Mutations in a nanobody designed against a DUF4258 domain-containing protein

The starting design is a 125-residue nanobody (VHH) whose CDR2 and CDR3 loops rest on a largely hydrophobic surface of a DUF4258 domain-containing protein from a Syntrophomonadaceae bacterium. All structures and binding effects here are computed, and none is measured.

Target sequence: MDIVVSQHAIKRYRKRTFSFDQSDQEVEALLANVVQKGQILSRRPGDVWELKYRDSYVVVDIDIDSDKVTVITFLGDQVYRRWAKKKEIMPRYVPRKVAR

Starting nanobody sequence: QVQLVESGGGSVQAGGSLRLSCVASGDTFSNLDFGWFRQAPGKEREGVAALLPLIGLTYYADSVKGRFTVSLDNAKNTVYLQMNSLKPEDTALYYCAARTAPNLQLLRPEEYDYWGQGTQVTVSA

Folding the sequences together gives this model.
């Protein structure tokens, strides 16, 4: 299957990991690796799936007819997801540690 | 633990059809992904088809697209491979395989944990 990484996913990766010193190609490789090695966690509405590899979570679209998998977005790492969950329940300031 | 038993292999002339069956026994049938693999003499084992029931995904090797169909019968704990328009190149030992951890490495043998003994398919010209 061919793996395509959207510009939106690259942007979300940088924003949610605060990793702004990596090239688009480096971020693409990291996100493509989640598709290659990741485990399918759940299906979302619209024929999209959530995948996890280590501490990285992505949402993908699988197009069987074109033999293509598109990384639509990056949901965050465990640090970001834990912070976001706490913010939803108990809104506060954004911790600086979320960046790493 | 999962056990897999294939059946339905045999000899057929080119253009013919066969249906392979794979009966799964064990305590977790509903959580399994399935794959069909084949190995011709002197060749490496290759993926033929995959079925991921939990996400509703089927996938086929290019060499069999449009000719082979994988399906599932939950009531019988059985996976089928319907093989139509058979060619001599389809001659191989066919294996059913299963796994508990879904991923997108659909046709890679190393991603499957449980294997049947295989059933022989021979297609004569």
């Amino acid at each position: 299957m061919d793996i395509v990484v959207s510009q939106h996913a690259i942007k979300r990766y940088r924003k949610r990991t605060f990793s702004f010193d990596q090239s688009d190609q480096e971020v693409e490789a990291l996100l493509a690796n989640v598709v290659q090695k990741g485990q399918i966690l759940s299906r979302r509405p619209g024929d999209v799936w959530e995948l996890k590899y280590r501490d990285s979570y992505v949402v993908v679209d699988i197009d069987i007819d074109s033999d293509k998998v598109t990384v639509i977005t990056f949901l965050g790492d465990q640090v970001y997801r834990r912070w976001a969950k706490k913010k939803e329940i108990m809104p506060r300031y954004v911790p600086r540690k979320v960046a790493r | 633990q999962v056990q897999l038993v294939e059946s339905g292999g045999g000899s057929v002339q080119a253009g013919g059809s066969l249906r392979l069956s794979c009966v799964a026994s064990g305590d977790t049938f509903s959580n399994l992904d399935f794959g069909w693999f084949r190995q011709a003499p002197g060749k490496e084992r290759e993926g033929v088809a995959a079925l991921l029931p939990l996400i509703g995904l089927t996938y086929y090797a290019d060499s069999v697209k449009g000719r082979f169909t994988v399906s599932l019968d939950n009531a019988k704990n059985t996976v089928y491979l319907q093989m139509n328009s058979l060619k001599p190149e389809d001659t191989a030992l066919y294996y059913c395989a299963a796994r508990t951890a879904p991923n997108l490495q659909l046709l890679r043998p190393e991603e499957y944990d449980y294997w049947g003994q295989g059933t022989q398919v021979t297609v004569s010209a």

Numbering is sequential along each chain, without an antibody scheme. In CDR2, Ile55 lies against target Ile40 and Trp49, Leu57 against target Ile62 and Ile64, and Tyr59 against target Met1 and Asp67. In CDR3, Pro102 pairs its backbone with the target strand at Ile40, Leu104 sits among aliphatic target side chains, and Gln105 reaches a target helix at Gln36. Each design mutates the current lead, initially this starting nanobody, and is compared with it.

The first design combines Pro102Ala and Leu104Trp. Pro102 rests on target Ile40 and hydrogen-bonds to its backbone, while Leu104 contacts target Ile40, Leu51, Ile62 and Val69. Given these mutations, the variant is expected to fall far short of the current lead in binding. No reliable pose emerges. Losing the rigid proline or crowding the leucine site could each be responsible.

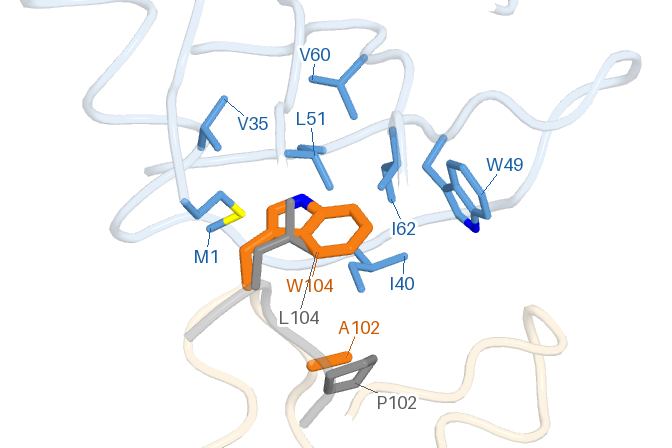
Pro102Ala and Leu104Trp near target Ile40, Leu51 and Ile62, with old side chains gray, new ones orange and target residues blue. The close-ups each come from a single predicted structure, whose polar contacts are dashed; only those that persist from model to model count as bonds in the text.

Tyr59Trp is paired with Leu106Pro. Tyr59 touches target Met1 and Asp67, hydrogen-bonding to the latter, and Leu106 grazes Met1. In the model, the pair renders the binder about as sticky as before, and it is not kept. Trp59 shifts to target Ile64, Pro106 makes no lasting contact, and binder Leu57 gains target Trp49. The new hydrophobic packing may offset the lost hydrogen bond.

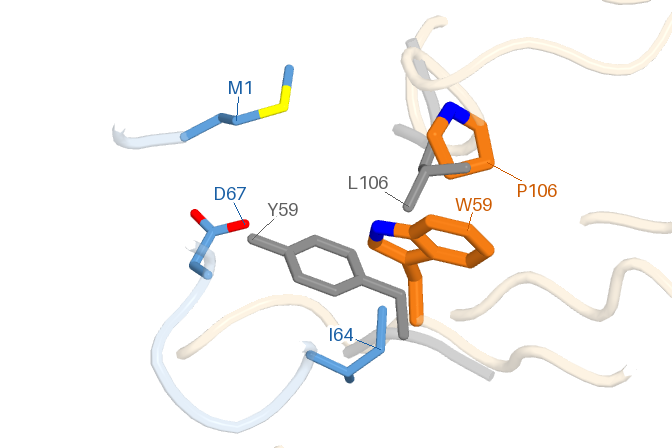
Tyr59Trp and Leu106Pro with target Met1, Ile64 and Asp67.

Ile55Leu and Leu104Val alter the residues lying on target Ile40 and Trp49 and in the aliphatic patch around target Leu51, respectively. Predicted binding after these mutations is far worse than that of the current lead. The binder cannot be placed with confidence. Both exchanges preserve hydrophobicity, so shape probably matters: valine may be too short, or leucine may branch in the wrong place.

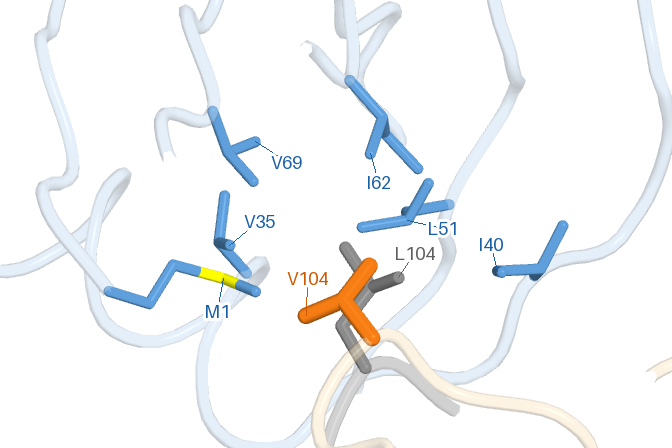
Leu104Val with target Ile40, Leu51, Ile62 and Val69.

Ile55Met comes with Ala101Ile. Ile55 contacts target Ile40 and Trp49, whereas Ala101 only brushes target Gln39. In simulations of the complex, this variant is predicted to bind more favorably, and it becomes the current lead. Met55 keeps both contacts and adds a backbone hydrogen bond to target Arg43, Ile101 settles against Gln39, and binder Tyr59 gains target Ile64. A flexible methionine and a larger side chain at 101 plausibly improve the fit, though their shares cannot be separated.

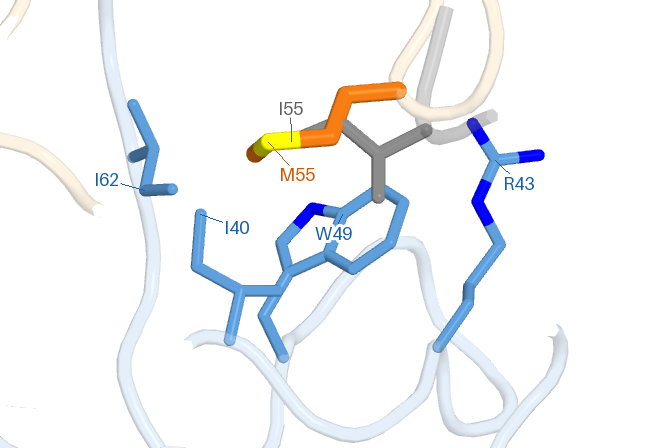
Ile55Met with target Ile40, Arg43, Trp49 and Ile62.

Leu104Trp is now made alone, replacing the leucine that meets target Ile40, Leu51, Ile62 and Val69. Following this mutation, the binder is predicted to bind more weakly, and the leucine stays. Trp104 reaches target Trp49 and Ile64 but leaves Val69, and binder Tyr59 no longer lies against target Met1 or Asp67. The indole appears too bulky to occupy the site without displacing its neighbors.

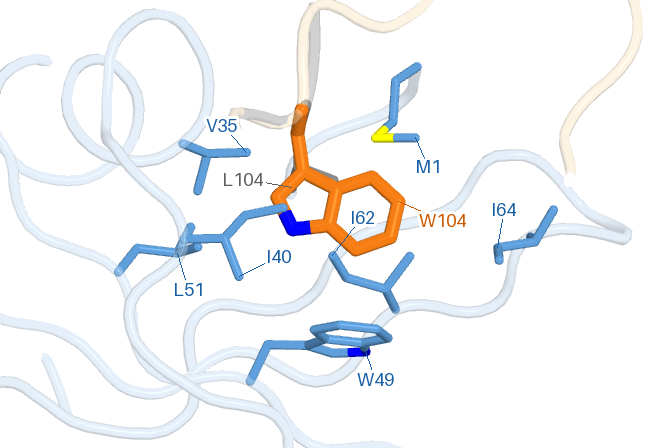
Leu104Trp with target Ile40, Trp49, Leu51, Ile62 and Ile64.

Gln105Tyr replaces a residue that rests on target Gln36 and hydrogen-bonds to its backbone. Given this mutation, the variant is expected to bind far less well than the current lead. Its pose is too uncertain to assign contacts. A rigid aromatic ring may not fit beside the helix where the slender glutamine does.

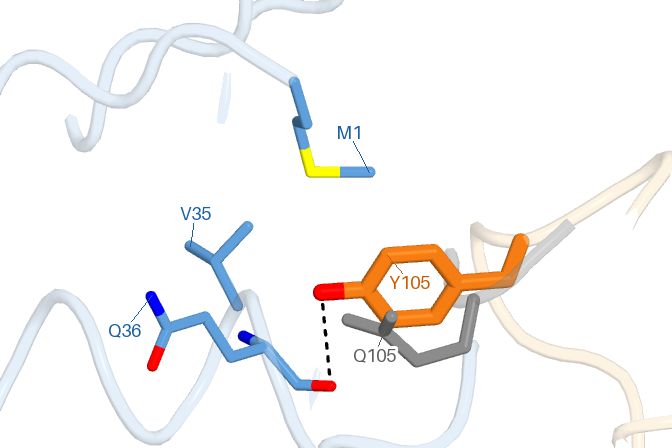
Gln105Tyr with target Met1, Val35 and Gln36.

Met55Tyr and Pro102Asp change two residues that contact target Ile40; Met55 also meets target Trp49 and Arg43, and Pro102 makes the backbone pairing. In the model, these mutations render the binder far less sticky, and they are discarded. No dependable pose is found. A charge beside hydrophobic Ile40 could be costly, as could a stiff ring at 55.

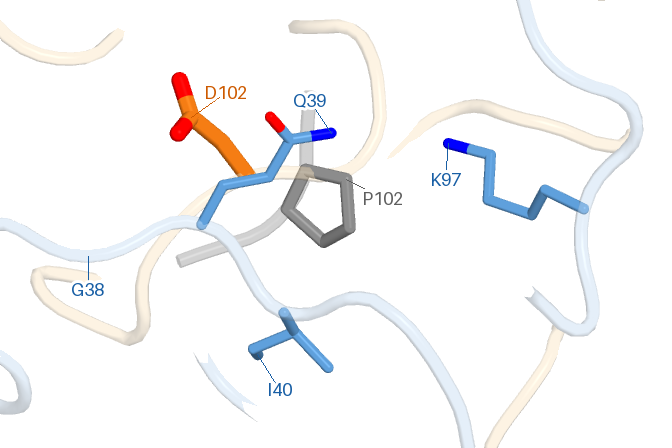
Pro102Asp, with the variant laid onto the earlier design's pose, near target Gly38, Gln39, Ile40 and Lys97.

Leu54Trp accompanies Gln105Glu. Leu54 has no persistent target contact, and Gln105 bonds to the backbone of target Gln36. Predicted binding after these mutations is on par with that of the current lead, which stands. Trp54 spreads over target Ile40, Leu41, Ser42, Trp49 and Arg96, while Glu105 loses the hydrogen bond and only skims Gln36. Glutamate lacks the amide donor, so a loss there may cancel a gain at 54.

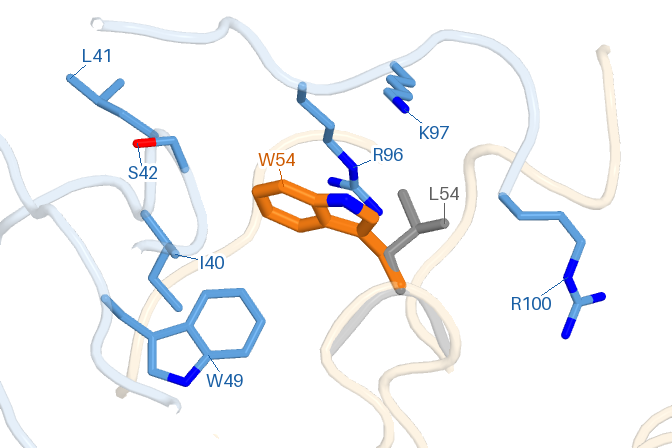
Leu54Trp with target Ile40, Leu41, Ser42, Trp49 and Arg96.

Leu106Phe changes a residue in marginal contact with target Met1. In simulations, the variant is computed to bind more favorably, and it is adopted as the current lead. Phe106 now lies against Met1. Aromatic rings pair well with methionine, and the larger side chain probably closes a gap that leucine leaves open.

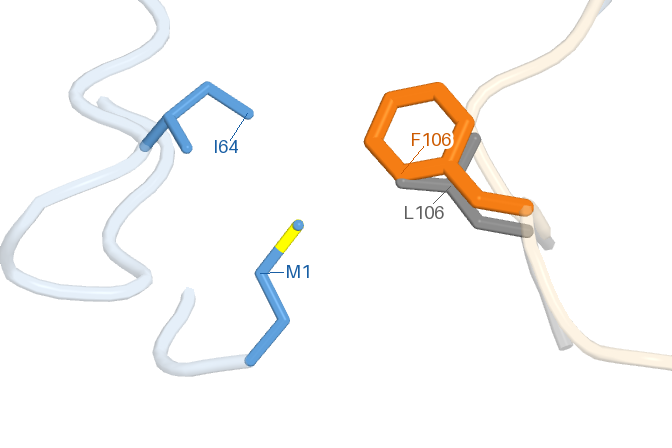
Leu106Phe with target Met1 and Ile64.

Pro53Ser is combined with Asn103Thr. Pro53 makes no regular target contact, and Asn103 lightly touches target Gly38, Gln39 and Ile40. Following these mutations, the binder is predicted to bind more strongly, and both are carried forward. Neither new residue adds a contact, but binder Leu54 gains target Trp49, Met55 gains target Ile62, and Phe106 gains target Ile64. The benefit seems indirect, perhaps through loop shape, and cannot be assigned to either mutation.

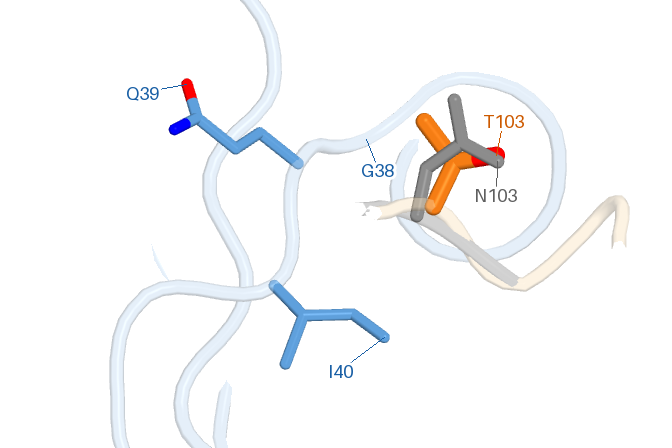
Asn103Thr with target Gly38, Gln39 and Ile40.

Thr103Gly removes the side chain of a residue that skims target Gly38, Gln39 and Ile40. Given this mutation, the variant is expected to fall short of the current lead in binding. Gly103 loses the light touch on Gln39, and in CDR2, Leu54 leaves target Trp49 and Met55 loses its bond to target Arg43. Glycine may loosen CDR3 enough to disturb how both loops sit.

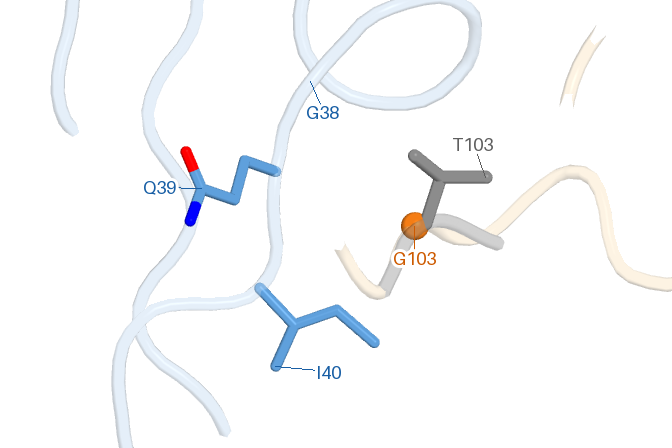
Thr103Gly with target Gly38, Gln39 and Ile40.

Arg108Thr alters a CDR3 residue with no sustained target contact. In the model, it renders the binder neither appreciably more nor less sticky, and it is not kept. Thr108 also stays clear of the target, which likely explains why removing the charge matters little.

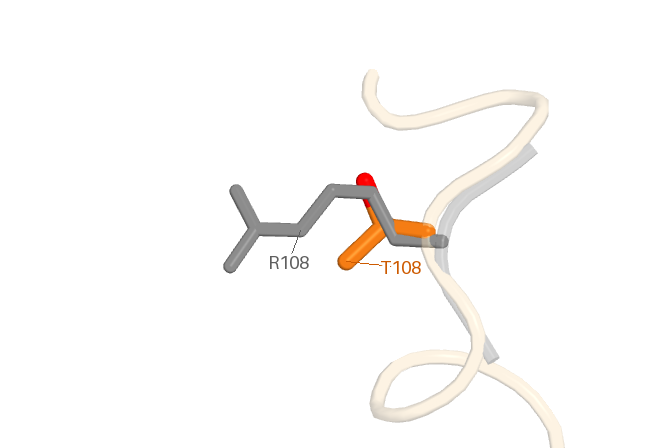
Arg108Thr, with no target residue close enough to be drawn.

Tyr59Met and Phe106Ile remove two aromatic rings. Tyr59 lies on target Ile64 and Asp67, hydrogen-bonding to Asp67, and Phe106 lies on target Met1 and Ile64. Predicted binding after these mutations is worse than that of the current lead. Met59 retains only Ile64, and Ile106 has no stable contact. Both losses may contribute, and the one at 106 fits the earlier preference for phenylalanine over leucine.

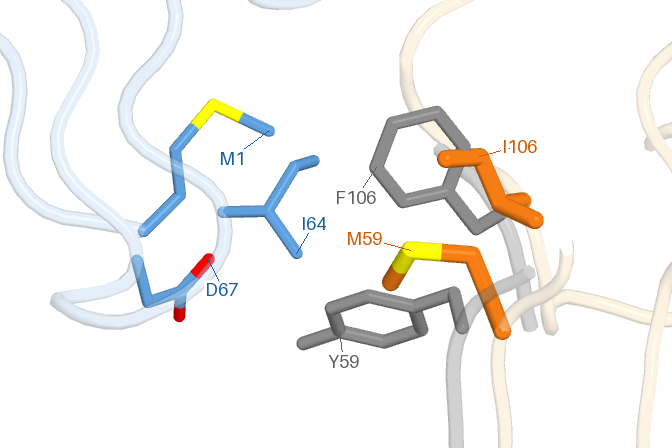
Tyr59Met and Phe106Ile with target Met1, Ile64 and Asp67.

Ser53Asn comes with Leu54Ile. Ser53 has no settled target contact, whereas Leu54 rests on target Ile40 and Trp49. In simulations, the variant is predicted to bind less favorably than the current lead. Asn53 gains nothing, Ile54 only grazes those residues, and binder Met55 loses its bond to target Arg43. Either mutation could have shifted CDR2 slightly off the surface.

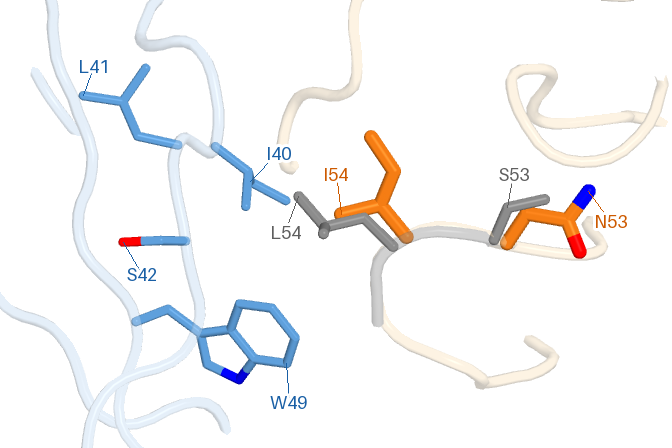
Ser53Asn and Leu54Ile with target Ile40, Leu41, Ser42 and Trp49.

Ile101Ser and Leu104Phe change the residue lying on target Gln39 and the one among target Ile40, Leu51, Ile62 and Val69. Following these mutations, the binder is predicted to bind far more weakly, and neither is retained. Ser101 scarcely reaches Gln39, while Phe104 keeps the leucine's contacts and adds target Val35, Trp49 and Val60. Nearby CDR3 residues also gain contacts, but binder Phe106 trades target Ile64 for Ile62, and Met55 loses its bond to target Arg43. The ring may force the loops to resettle, as tryptophan seemed to, although the serine could share responsibility.

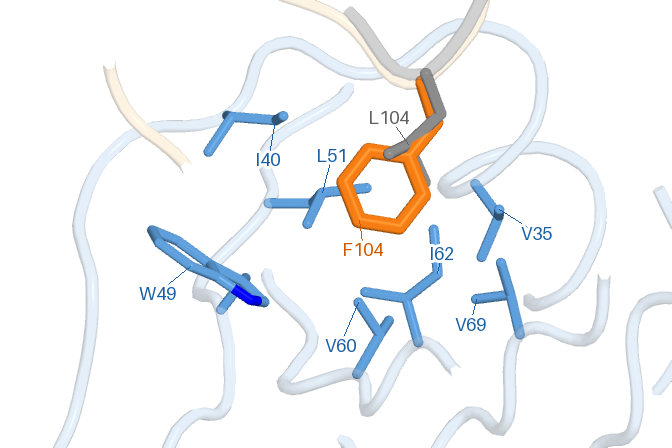
Leu104Phe with target Val35, Ile40, Trp49, Leu51, Val60, Ile62 and Val69.

Tyr59Asn replaces the tyrosine that spans target Ile64 and Asp67. Given this mutation, the variant is expected to trail the current lead in binding. Asn59 holds no target contact, and binder Leu104 loses target Leu51. Asparagine can donate hydrogen bonds but is probably too short here. Since the tryptophan design held level without the Asp67 bond, reach and packing may matter more than that bond alone.

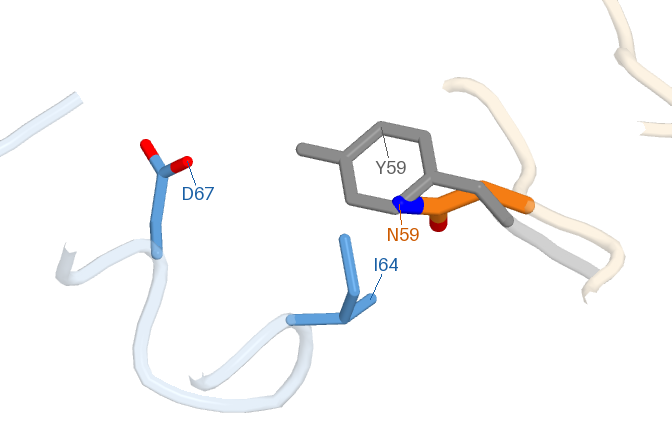
Tyr59Asn with target Ile64 and Asp67.

Leu52Ile changes a CDR2 residue that does not consistently touch the target. In the model, it leaves the binder about as sticky as before, and the current lead stands. Ile52 likewise stays off the target. Binder Tyr59 loses its packing against target Asp67, apparently at little cost.

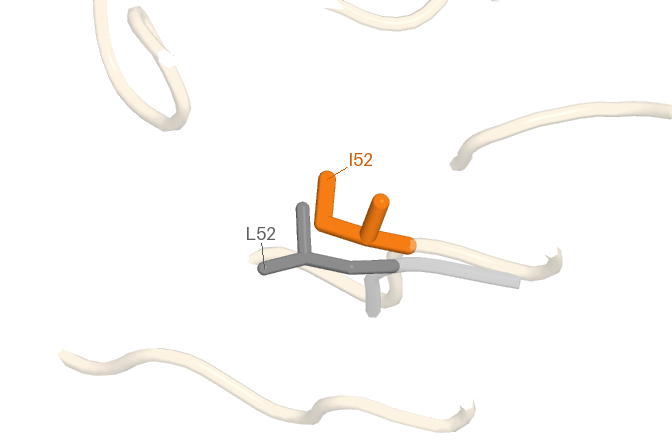
Leu52Ile, with no target residue near enough to be shown.

Leu54Ile is paired with Gly56Arg. Leu54 contacts target Ile40 and Trp49, and Gly56 has no lasting contact. Predicted binding after these mutations is comparable to that of the current lead, and they are not kept. Ile54 retains only Ile40, Arg56 finds no steady partner, and binder Met55 loses its bond to target Arg43. The contacts do not explain why these losses are tolerated, but the result suggests that Ser53Asn contributed to the earlier decline with Ile54.

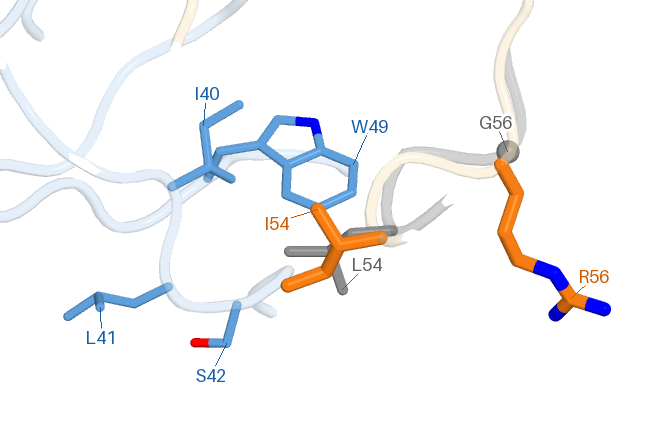
Leu54Ile and Gly56Arg with target Ile40, Leu41, Ser42 and Trp49.

The best design overall carries Pro53Ser, Ile55Met, Ala101Ile, Asn103Thr and Leu106Phe. It is predicted to bind far better than the starting design, and its interface is modelled with confidence.

Final nanobody sequence: QVQLVESGGGSVQAGGSLRLSCVASGDTFSNLDFGWFRQAPGKEREGVAALLSLMGLTYYADSVKGRFTVSLDNAKNTVYLQMNSLKPEDTALYYCAARTIPTLQFLRPEEYDYWGQGTQVTVSA

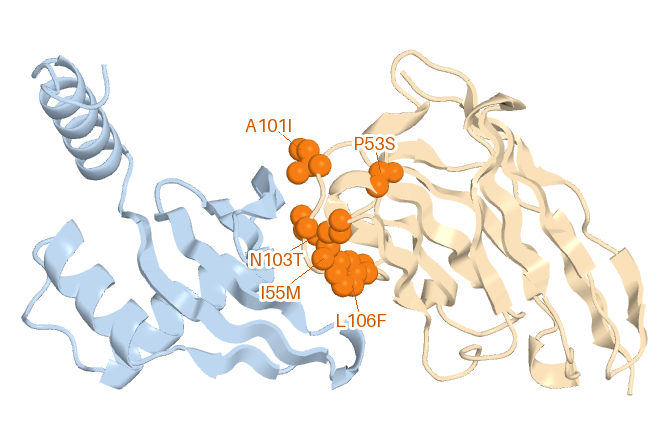
The whole final complex, with the target pale blue, the binder pale orange and side chains that differ from the start as orange spheres.

The predictions favor a binder that covers the target's hydrophobic strands with closely fitted side chains. In CDR3, they favor leucine at 104 among target Ile40, Leu51, Ile62 and Val69, proline at 102 for the backbone pairing with target Ile40, glutamine at 105 beside target Gln36, and phenylalanine at 106 over target Met1 and Ile64. In CDR2, they favor hydrophobic residues at 54 and 55 against target Ile40 and Trp49, and a large aromatic at 59 that joins binder Leu57 on target Ile64, with tyrosine also reaching target Asp67. Met55 with Ile101, and Ser53 with Thr103, are supported as pairs, while binder positions 52 and 108 tolerate the changes tried.

The predictions disfavor tryptophan at 104, tyrosine at 105, glycine at 103 and asparagine at 59. Every design that replaces Leu104 or Pro102 is predicted to fare worse, although Pro102 is never changed alone. Added bulk is favored where it appears to fill a gap, as at 106, and disfavored where the fit is already close, even when it touches more of the target.